# A nanobody against an archaeal arsenate reductase

The surface this nanobody covers is mostly helical, with exposed leucines set among polar and charged side chains. It belongs to ArsC (ARSC1), an arsenate reductase from Archaea. All structures and binding outcomes here come from computation, and none has been measured.

Target sequence: MKLYHNPRCSKSRQTLDLVNNESPEIVLYLKNPLSKQQIKDLITRLKDPISELIRWGDKEAPNKPEHIDSGVIIDILVENPKLMQRPILDNGKVAIICRPPEKSLDLF

Starting nanobody: DVQLQESGGGLVQAGGSLRLSCAASGSTSDLKYQGWWRQAPGKEREFVARIKKSGSTHLADSVKGRFTISIDSAENTLALQMNRLKPEDTAVYYCFAYDGSFYWGQGTQVTVSS

Predicted structure:
Amino acid sequence: MKLYHNPRCSKSRQTLDLVNNESPEIVLYLKNPLSKQQIKDLITRLKDPISELIRWGDKEAPNKPEHIDSGVIIDILVENPKLMQRPILDNGKVAIICRPPEKSLDLF
Amino acid sequence: DVQLQESGGGLVQAGGSLRLSCAASGSTSDLKYQGWWRQAPGKEREFVARIKKSGSTHLADSVKGRFTISIDSAENTLALQMNRLKPEDTAVYYCFAYDGSFYWGQGTQVTVSS
Repeated sequence: MKLYHNPRCSKSRQTLDLVNNESPEIVLYLKNPLSKQQIKDLITRLKDPISELIRWGDKEAPNKPEHIDSGVIIDILVENPKLMQRPILDNGKVAIICRPPEKSLDLF
Repeated sequence: DVQLQESGGGLVQAGGSLRLSCAASGSTSDLKYQGWWRQAPGKEREFVARIKKSGSTHLADSVKGRFTISIDSAENTLALQMNRLKPEDTAVYYCFAYDGSFYWGQGTQVTVSS
């Protein structure tokens, strides 16, 4: 089980506190960015709409396209990993965006 | 379906103890998790503790060794024993329950004076 984590994000820290007894692998995706293939694989497991994987409200985000597919998401995240929504809990079969943090309980 | 009622909050001096209770009523037989969150003024809410129906517990690192969570499964009465309280424990404490949907109590104020 993996937690895609940003230590500077309060919801990411709240989720870690909630689930750390399950000993998830902490993925510091800003320090070690995901590859194209890793992003593609993450998208295939995501229960949430794939457009929610992007932090569209960030100043560095492009204008949200009317039509969003996985290729658009991959291109954005390869170029700028900080635009990935966090935290994400991923059990290897299903991934969820833990906003709010207690949504993480759905995977247990 | 599930209603939660907290009690036991109050004013206590640093180093002291409080015991919070949360009574659950309604359709409680399918509850998977129960627990506590807290929110201090001007801060985001933070996880405190959760307990599974099986009795397995998890506490946030900031309260480990000081707080204990327990539940009477026959009564669905959740408790949080808070020992060695610090001023930074001052917050509104919210009870929660989860059965596939989330339920929240109204909150109880805990104030720890130095």

Residues are numbered sequentially along each chain, without an antibody numbering scheme, and every mutation is in the binder. At the start, its CDR2 loop lies along the target's Asp17 to Glu22, while CDR1 and CDR3 face the helix bearing the target's Glu102, Leu105 and Asp106. Framework residues reach the target's Ser10, Lys11 and Gln14 and also touch both of those regions.

## The CDR loops across the helices

Would the Tyr33→Val/Lys52→Arg/His58→Thr mutant bind less well than the starting design? Yes, it is predicted to, and no reliable complex emerges. Originally, Tyr33 rests on the target's Leu105, Lys52 forms a salt bridge with its Glu22, and His58 hydrogen-bonds to its Asn20 and Asp17 backbone. Arginine keeps the charge, but valine and threonine may be too short to replace the rings. The starting design remains the best so far.

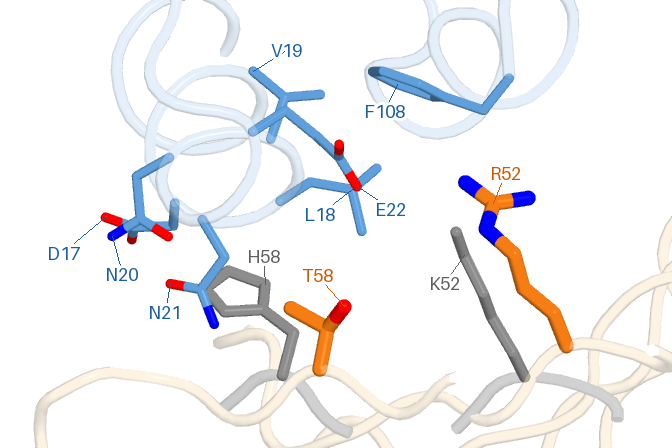
His58→Thr and Lys52→Arg near the target's Asp17 to Glu22 and Phe108, with old side chains in gray, new ones in orange and target residues in blue. Throughout, dashed lines are the polar contacts of just the one model drawn; the text follows the consensus of the predictions, so the two can differ.

Does the binder attach better after Arg50→His/His58→Phe/Phe102→Asp? No, it is expected to attach less well, and its placement is uncertain. Arg50 hydrogen-bonds to the target's Asn21 and Leu18 backbone, a reach histidine may lack, and phenylalanine cannot make the hydrogen bonds of His58. The binder's Phe102 lies against the target's Glu102, which could repel an aspartate.

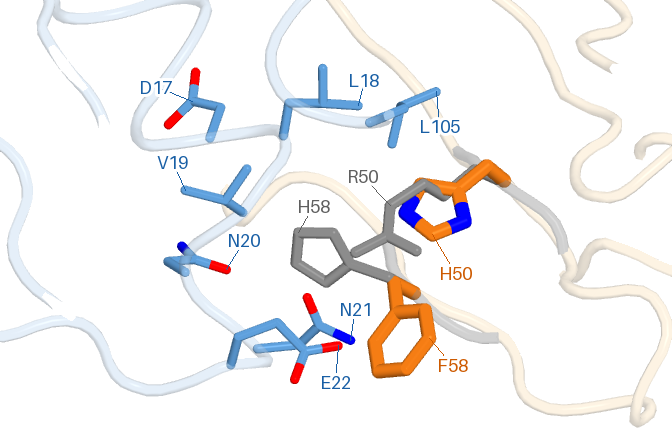
His58→Phe and Arg50→His, laid onto the earlier pose, with the target's Asp17 to Glu22 and Leu105.

Should Tyr33→Leu/Phe96→Gly/Tyr98→Asp be avoided? Yes, predicted binding drops. All three original rings press on the target's Leu105, and Tyr98 also hydrogen-bonds to its Asp106. The mutant has no dependable pose to inspect, but it plausibly uncovers the leucine while bringing one acid up to another.

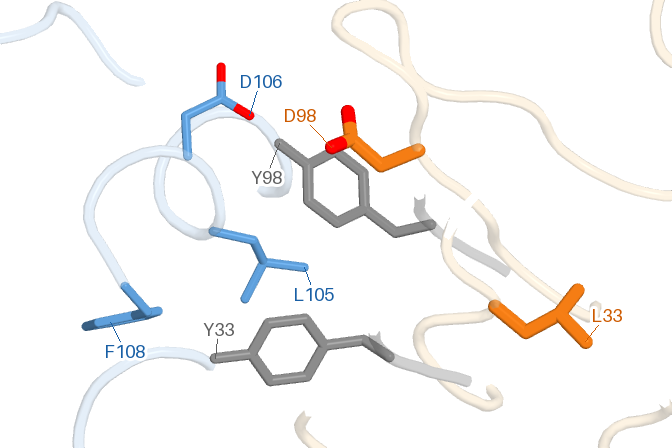
Tyr98→Asp and Tyr33→Leu beside the target's Leu105, Asp106 and Phe108.

What happens to predicted affinity with Tyr33→Gln/Tyr98→Asn/Phe102→Ile? It falls, and the binder finds no clear position. Amides can form hydrogen bonds, but they offer the target's Leu105 much less nonpolar surface than tyrosines do. Isoleucine also changes the shape presented to the target's Glu102, so the cause cannot be narrowed to one site.

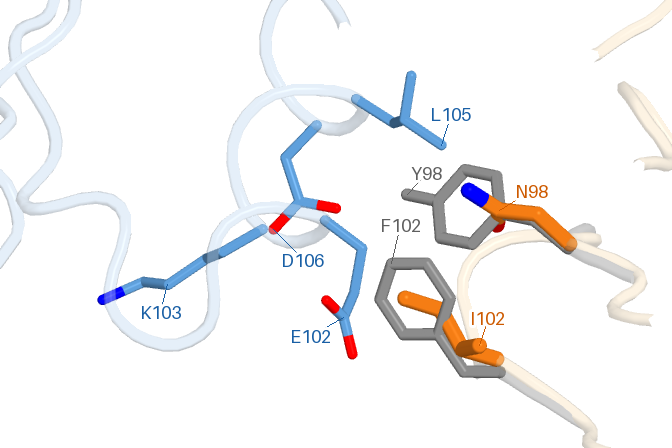
Phe102→Ile and Tyr98→Asn, laid onto the earlier pose, near the target's Glu102, Lys103, Leu105 and Asp106.

## Position 58 and the acidic helix

Does Ser54→Asp/His58→Asn/Phe102→Asp push affinity up or down? Down, in the prediction, with the docking left unresolved. Ser54 has no lasting contact to lose. Asparagine keeps some of the polar character of His58 but lacks the ring that lies on the target's Leu18 and Asn21, and an aspartate again replaces the residue facing its Glu102.

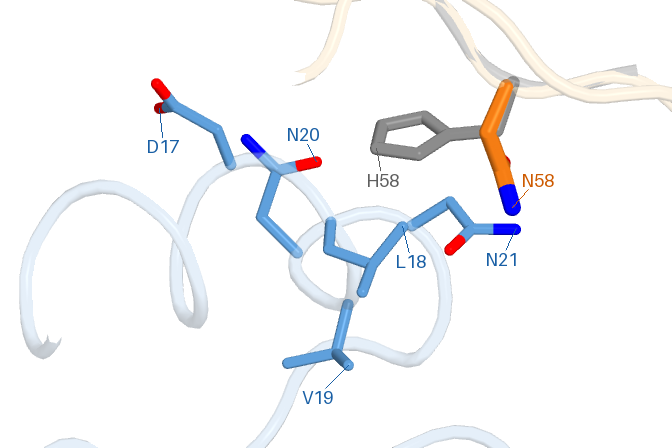
His58→Asn, laid onto the earlier pose, beside the target's Asp17 to Asn21.

Would Tyr33→Glu/His58→Tyr/Tyr98→Asn bind less well than the best design so far? Yes, the model expects weaker binding and gives no trustworthy arrangement. Both tyrosines over the target's Leu105 become polar residues, one of them an acid on a surface that already carries Glu102 and Asp106. That could mask whatever the larger ring at 58 does.

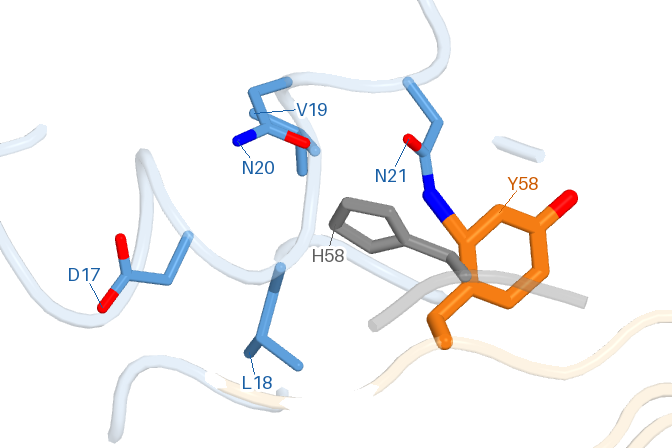
His58→Tyr with the target's Asp17, Leu18, Val19, Asn20 and Asn21.

With His58→Tyr/Phe96→Tyr/Tyr98→Trp, does the binder hold on better? No, its predicted hold is weaker. Every position stays aromatic, yet no convincing complex forms. An added hydroxyl and a bulkier ring may crowd the target's Leu105, though the old contacts alone do not explain the result.

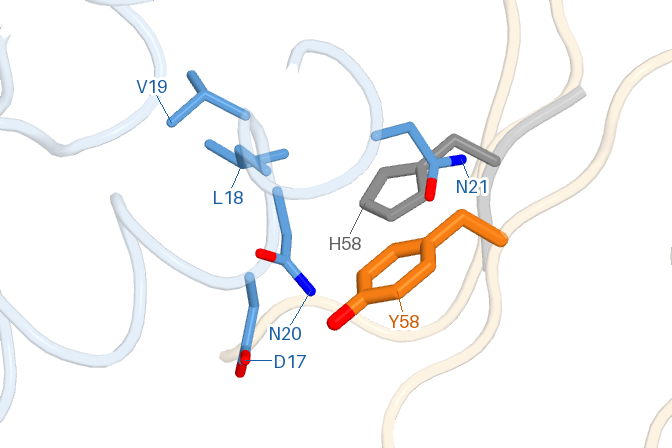
His58→Tyr alongside the target's stretch from Asp17 to Asn21.

Is Tyr33→Glu/Arg50→Tyr/Phe96→Asp a combination to avoid? Yes, computed binding declines, and the pose is in doubt. All three original residues touch the target's Leu105. Putting two carboxylates beside that hydrophobic side chain, while removing a positive charge, is probably a poor match for an acidic helix.

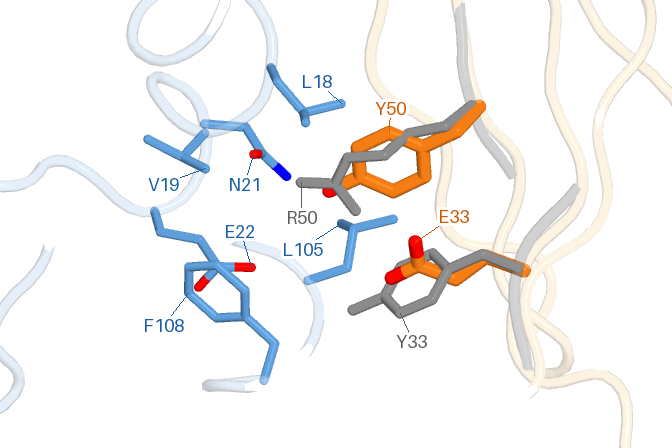
Arg50→Tyr and Tyr33→Glu, laid onto the earlier pose, with the target's Leu18, Asn21, Glu22, Leu105 and Phe108.

How does predicted affinity respond to Tyr33→Asp/Tyr98→Arg/Phe102→Tyr? It falls. Arginine could in principle pair with the target's Asp106, and tyrosine keeps a ring for its Glu102, but there is no settled structure in which to check. Aspartate in place of the Tyr33 ring on the target's Leu105 may outweigh both.

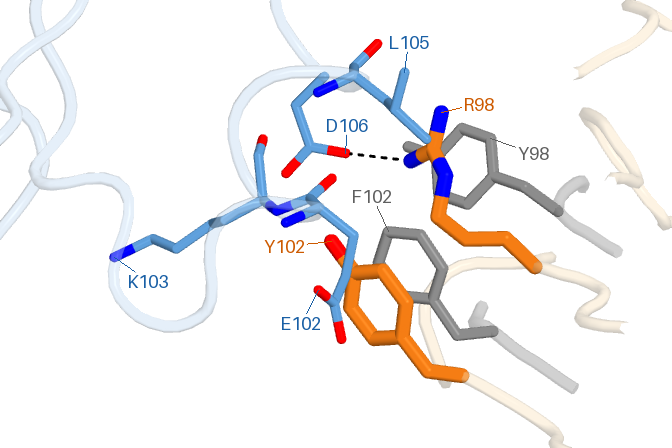
Phe102→Tyr and Tyr98→Arg near the target's Glu102, Lys103, Leu105 and Asp106.

## Around the target's Leu105 and Asp106

Which way does Tyr33→Ile/Arg50→Ala/Tyr98→Phe move affinity? Neither way, it seems: the prediction is about the same. Ile33 and Ala50 still touch the target's Leu105, and Phe98 lies against its Asp106, but the hydrogen bonds of Arg50 and Tyr98 are gone.

The binder shifts, forming salt bridges from its Lys32 to the target's Asp106 and from its Glu44 to the target's Arg13. Its Lys52 trades the target's Glu22 for the Leu105 backbone. These gains may offset the losses, which suggests that neither Tyr33 nor Arg50 is indispensable. The mutations are not carried forward.

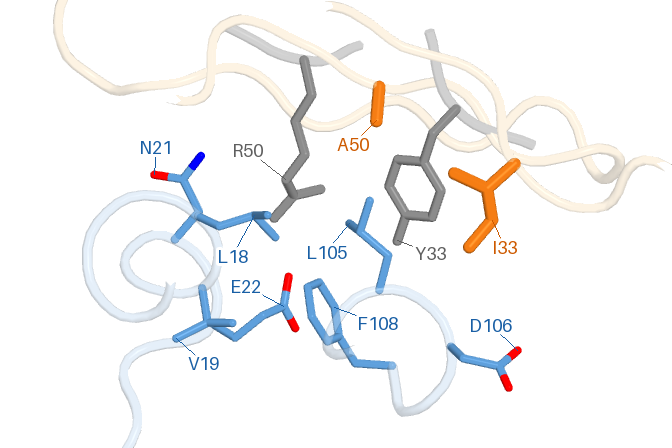
Arg50→Ala and Tyr33→Ile with the target's Leu18, Asn21, Leu105, Asp106 and Phe108.

Would Tyr33→Val/Arg50→Val/His58→Gln be a weaker binder than the best design so far? Yes, by prediction, and it has no well-defined pose. Smaller nonpolar residues at 33 and 50 were just tolerated, but this mutant also loses the His58 ring along the target's Asp17 to Asn21. Loosening both sides of the interface together may be too much.

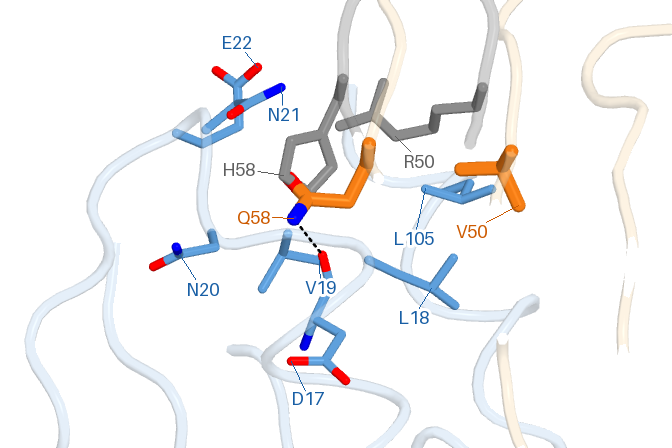
His58→Gln and Arg50→Val beside the target's Asp17 to Glu22 and Leu105.

Does the binder attach better after His58→Tyr/Phe96→Thr/Tyr98→Arg? Yes, it is predicted to attach better. Arg98 makes a salt bridge with the target's Asp106, where tyrosine made a hydrogen bond. Tyr58 gives up the histidine's bonds to the target's Asp17 and Asn20, instead bonding to the Leu18 backbone and lying against Asn21, Glu22, Leu105 and Phe108. Thr96 keeps no regular contact, while in the shifted pose the binder's Tyr33 gains a hydrogen bond to the target's Asp106.

Tyr58 and Arg98 have each appeared in poorer mutants, so their value probably depends on the other residues present. All three mutations are kept, and this becomes the best design so far.

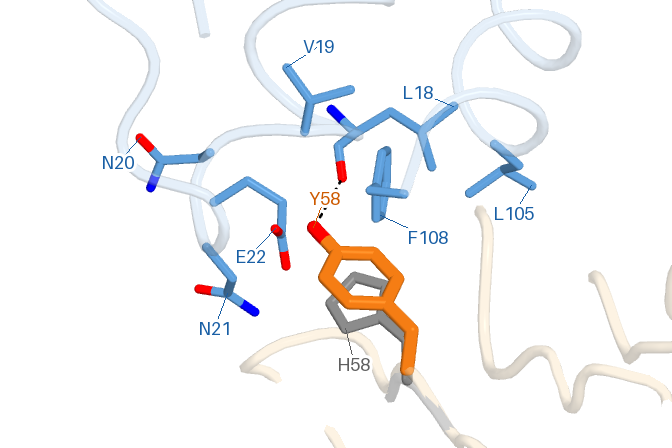
His58→Tyr, with the old binder laid onto the new pose, among the target's Leu18 to Glu22, Leu105 and Phe108.

Should we steer clear of Ser54→Asp/Arg98→Tyr/Phe102→Thr? Yes, modelled binding drops. Tyr98 lies against the target's Pro100, Glu102 and Lys103, but offers Asp106 a hydrogen bond in place of the salt bridge. Thr102 swaps packing on the target's Glu102 and Lys103 for a hydrogen bond to that glutamate, and Asp54, like the serine, has no stable partner. Losing the charge at 98 is a plausible cause, although the pose moves and the binder's Lys32 now pairs with the target's Asp106.

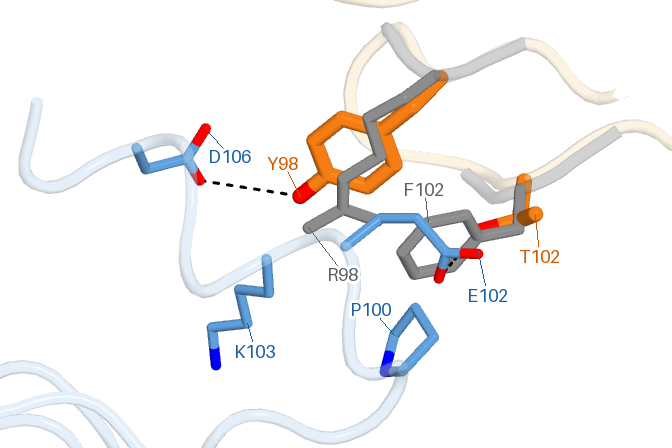
Arg98→Tyr and Phe102→Thr, with the old binder laid onto the new pose, near the target's Pro100, Glu102, Lys103 and Asp106.

## From the target's Asn21 to its C-terminal end

What does Tyr33→His/Lys52→Asp/Tyr58→Leu do to predicted affinity? It falls steeply, and no credible pose remains. In the best design so far, Lys52 donates a hydrogen bond to the backbone of the target's Phe108, which aspartate cannot do. Leucine lacks the hydroxyl and broad ring of Tyr58, and histidine may not reach the target's Asp106 as Tyr33 does.

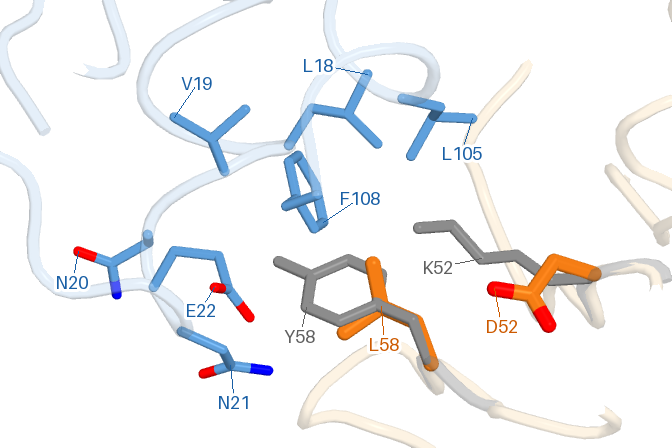
Tyr58→Leu and Lys52→Asp, laid onto the earlier pose, with the target's Leu18 to Glu22, Leu105 and Phe108.

Does Tyr33→Met/Leu59→Gln/Phe102→Leu raise affinity or lower it? It lowers the predicted affinity sharply, leaving the binder's position unclear. Leu59 bonds to the target's Asn21 through its backbone, which glutamine could also do. Likelier causes are the loss of the Tyr33 ring and hydroxyl at the target's Leu105 and Asp106, and the changed fit against its Glu102 and Lys103.

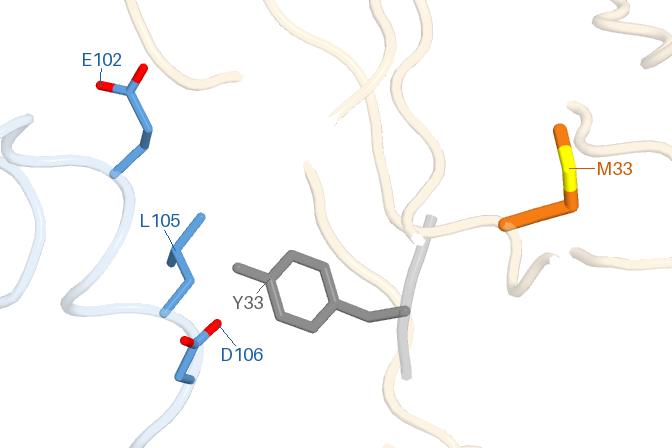
Tyr33→Met, laid onto the earlier pose, beside the target's Glu102, Leu105 and Asp106.

Would Tyr33→Trp/Leu59→Ile/Arg98→Trp bind less well than the best design so far? Yes, far less well in the model, which cannot place it with confidence. Leucine to isoleucine is a modest change. The tryptophans, however, remove both the hydroxyl and the positive charge that engage the target's Asp106, and their bulk may not fit.

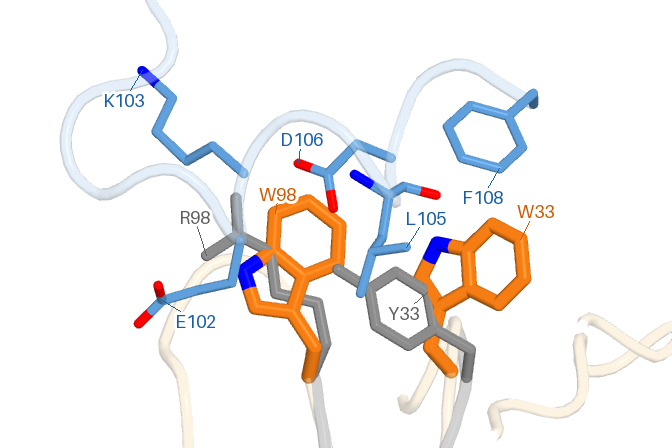
Tyr33→Trp and Arg98→Trp, laid onto the earlier pose, near the target's Glu102, Lys103, Leu105, Asp106 and Phe108.

Is attachment any better with Tyr33→Ser/Arg50→Gly/Arg98→Leu? No, it is predicted to be much worse, with no definite binding mode. Arg50 now hydrogen-bonds to the backbone of the target's Leu105 and Phe108, and Arg98 pairs with its Asp106. Removing both arginines and shrinking Tyr33 probably leaves little to grip this end of the target.

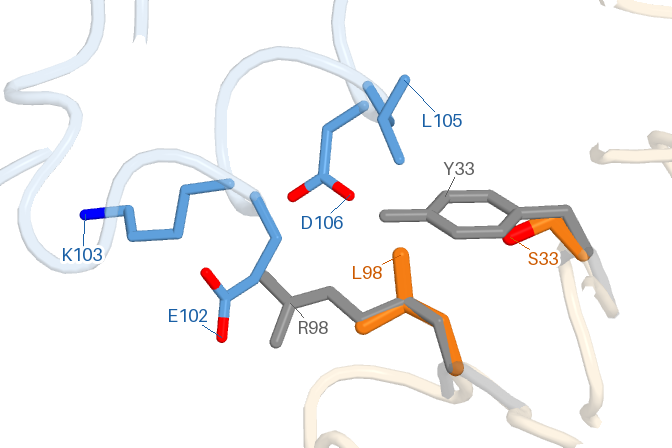
Tyr33→Ser and Arg98→Leu, laid onto the earlier pose, with the target's Glu102, Lys103, Leu105 and Asp106.

Should Tyr58→Phe/Thr96→Phe/Phe102→Thr be avoided? No, it boosts predicted binding greatly. Phe96 presses on the target's Glu102 and Leu105, where threonine had no persistent contact. Phe58, lacking the hydroxyl that bonded to the target's Leu18 backbone, settles against Asn20 and Asn21, and Thr102 still touches the target's Glu102.

As the pose shifts, the binder's Tyr33 leaves the target's Asp106, but its Trp37 gains contact with Gln14 and a hydrogen bond to Glu102, and its Glu44 pairs with Arg13. Restoring the ring at 96 is an appealing explanation, yet no mutant isolates it. All three mutations are kept.

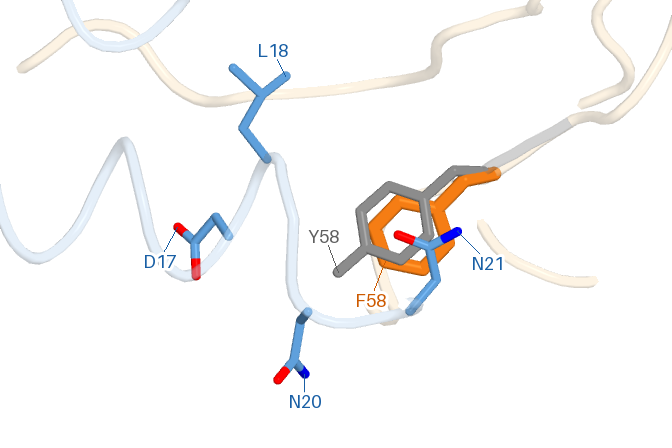
Tyr58→Phe, with the old binder laid onto the new pose, beside the target's Asp17, Leu18, Asn20 and Asn21.

## The whole interface

That last mutant is the best design overall, with a confidently modelled interface and far better predicted binding than the start. Since position 96 has returned to phenylalanine, the net change is His58→Phe/Tyr98→Arg/Phe102→Thr.

Final nanobody: DVQLQESGGGLVQAGGSLRLSCAASGSTSDLKYQGWWRQAPGKEREFVARIKKSGSTFLADSVKGRFTISIDSAENTLALQMNRLKPEDTAVYYCFARDGSTYWGQGTQVTVSS

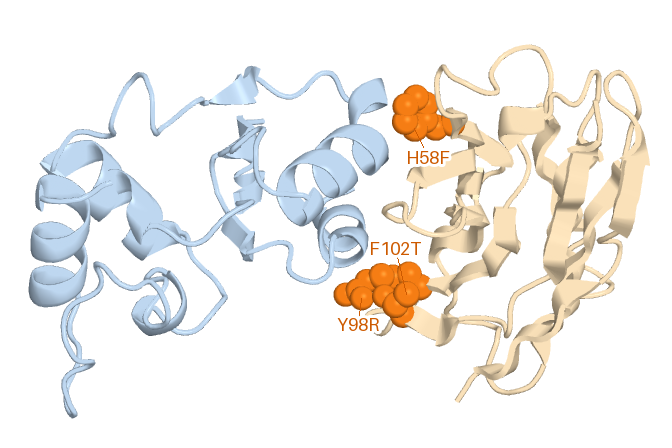
The final complex, with the target in pale blue, the binder in pale orange and the side chains that differ from the start as orange spheres.

What does this target want from a binder? Mutations always came in groups, so the answer is a pattern rather than a rule for each site. The predictions favor nonpolar cover for the target's Leu105, supplied by Tyr33 and Phe96, and a positive charge for its Asp106, supplied by Arg98. They favor phenylalanine or tyrosine at 58, against the target's Asn21, while threonine can suffice at 102.

The best model also keeps long hydrogen-bond donors: Arg50 for the target's Asn21 and Leu18 backbone, and Lys52 for its Phe108 backbone. The framework, never mutated, carries the rest. Its Trp37, Phe47 and Trp104 together cover the target's Gln14, Asp17, Leu18 and Glu102, while its Glu44 and Arg45 pair with the target's Arg13 and Glu102, respectively.

The predictions disfavor combinations that bring acids toward the target's Glu102 and Asp106, remove the ring at 58, put tryptophan at 98, or replace several of the nonpolar residues around the target's Leu105 with small or polar ones.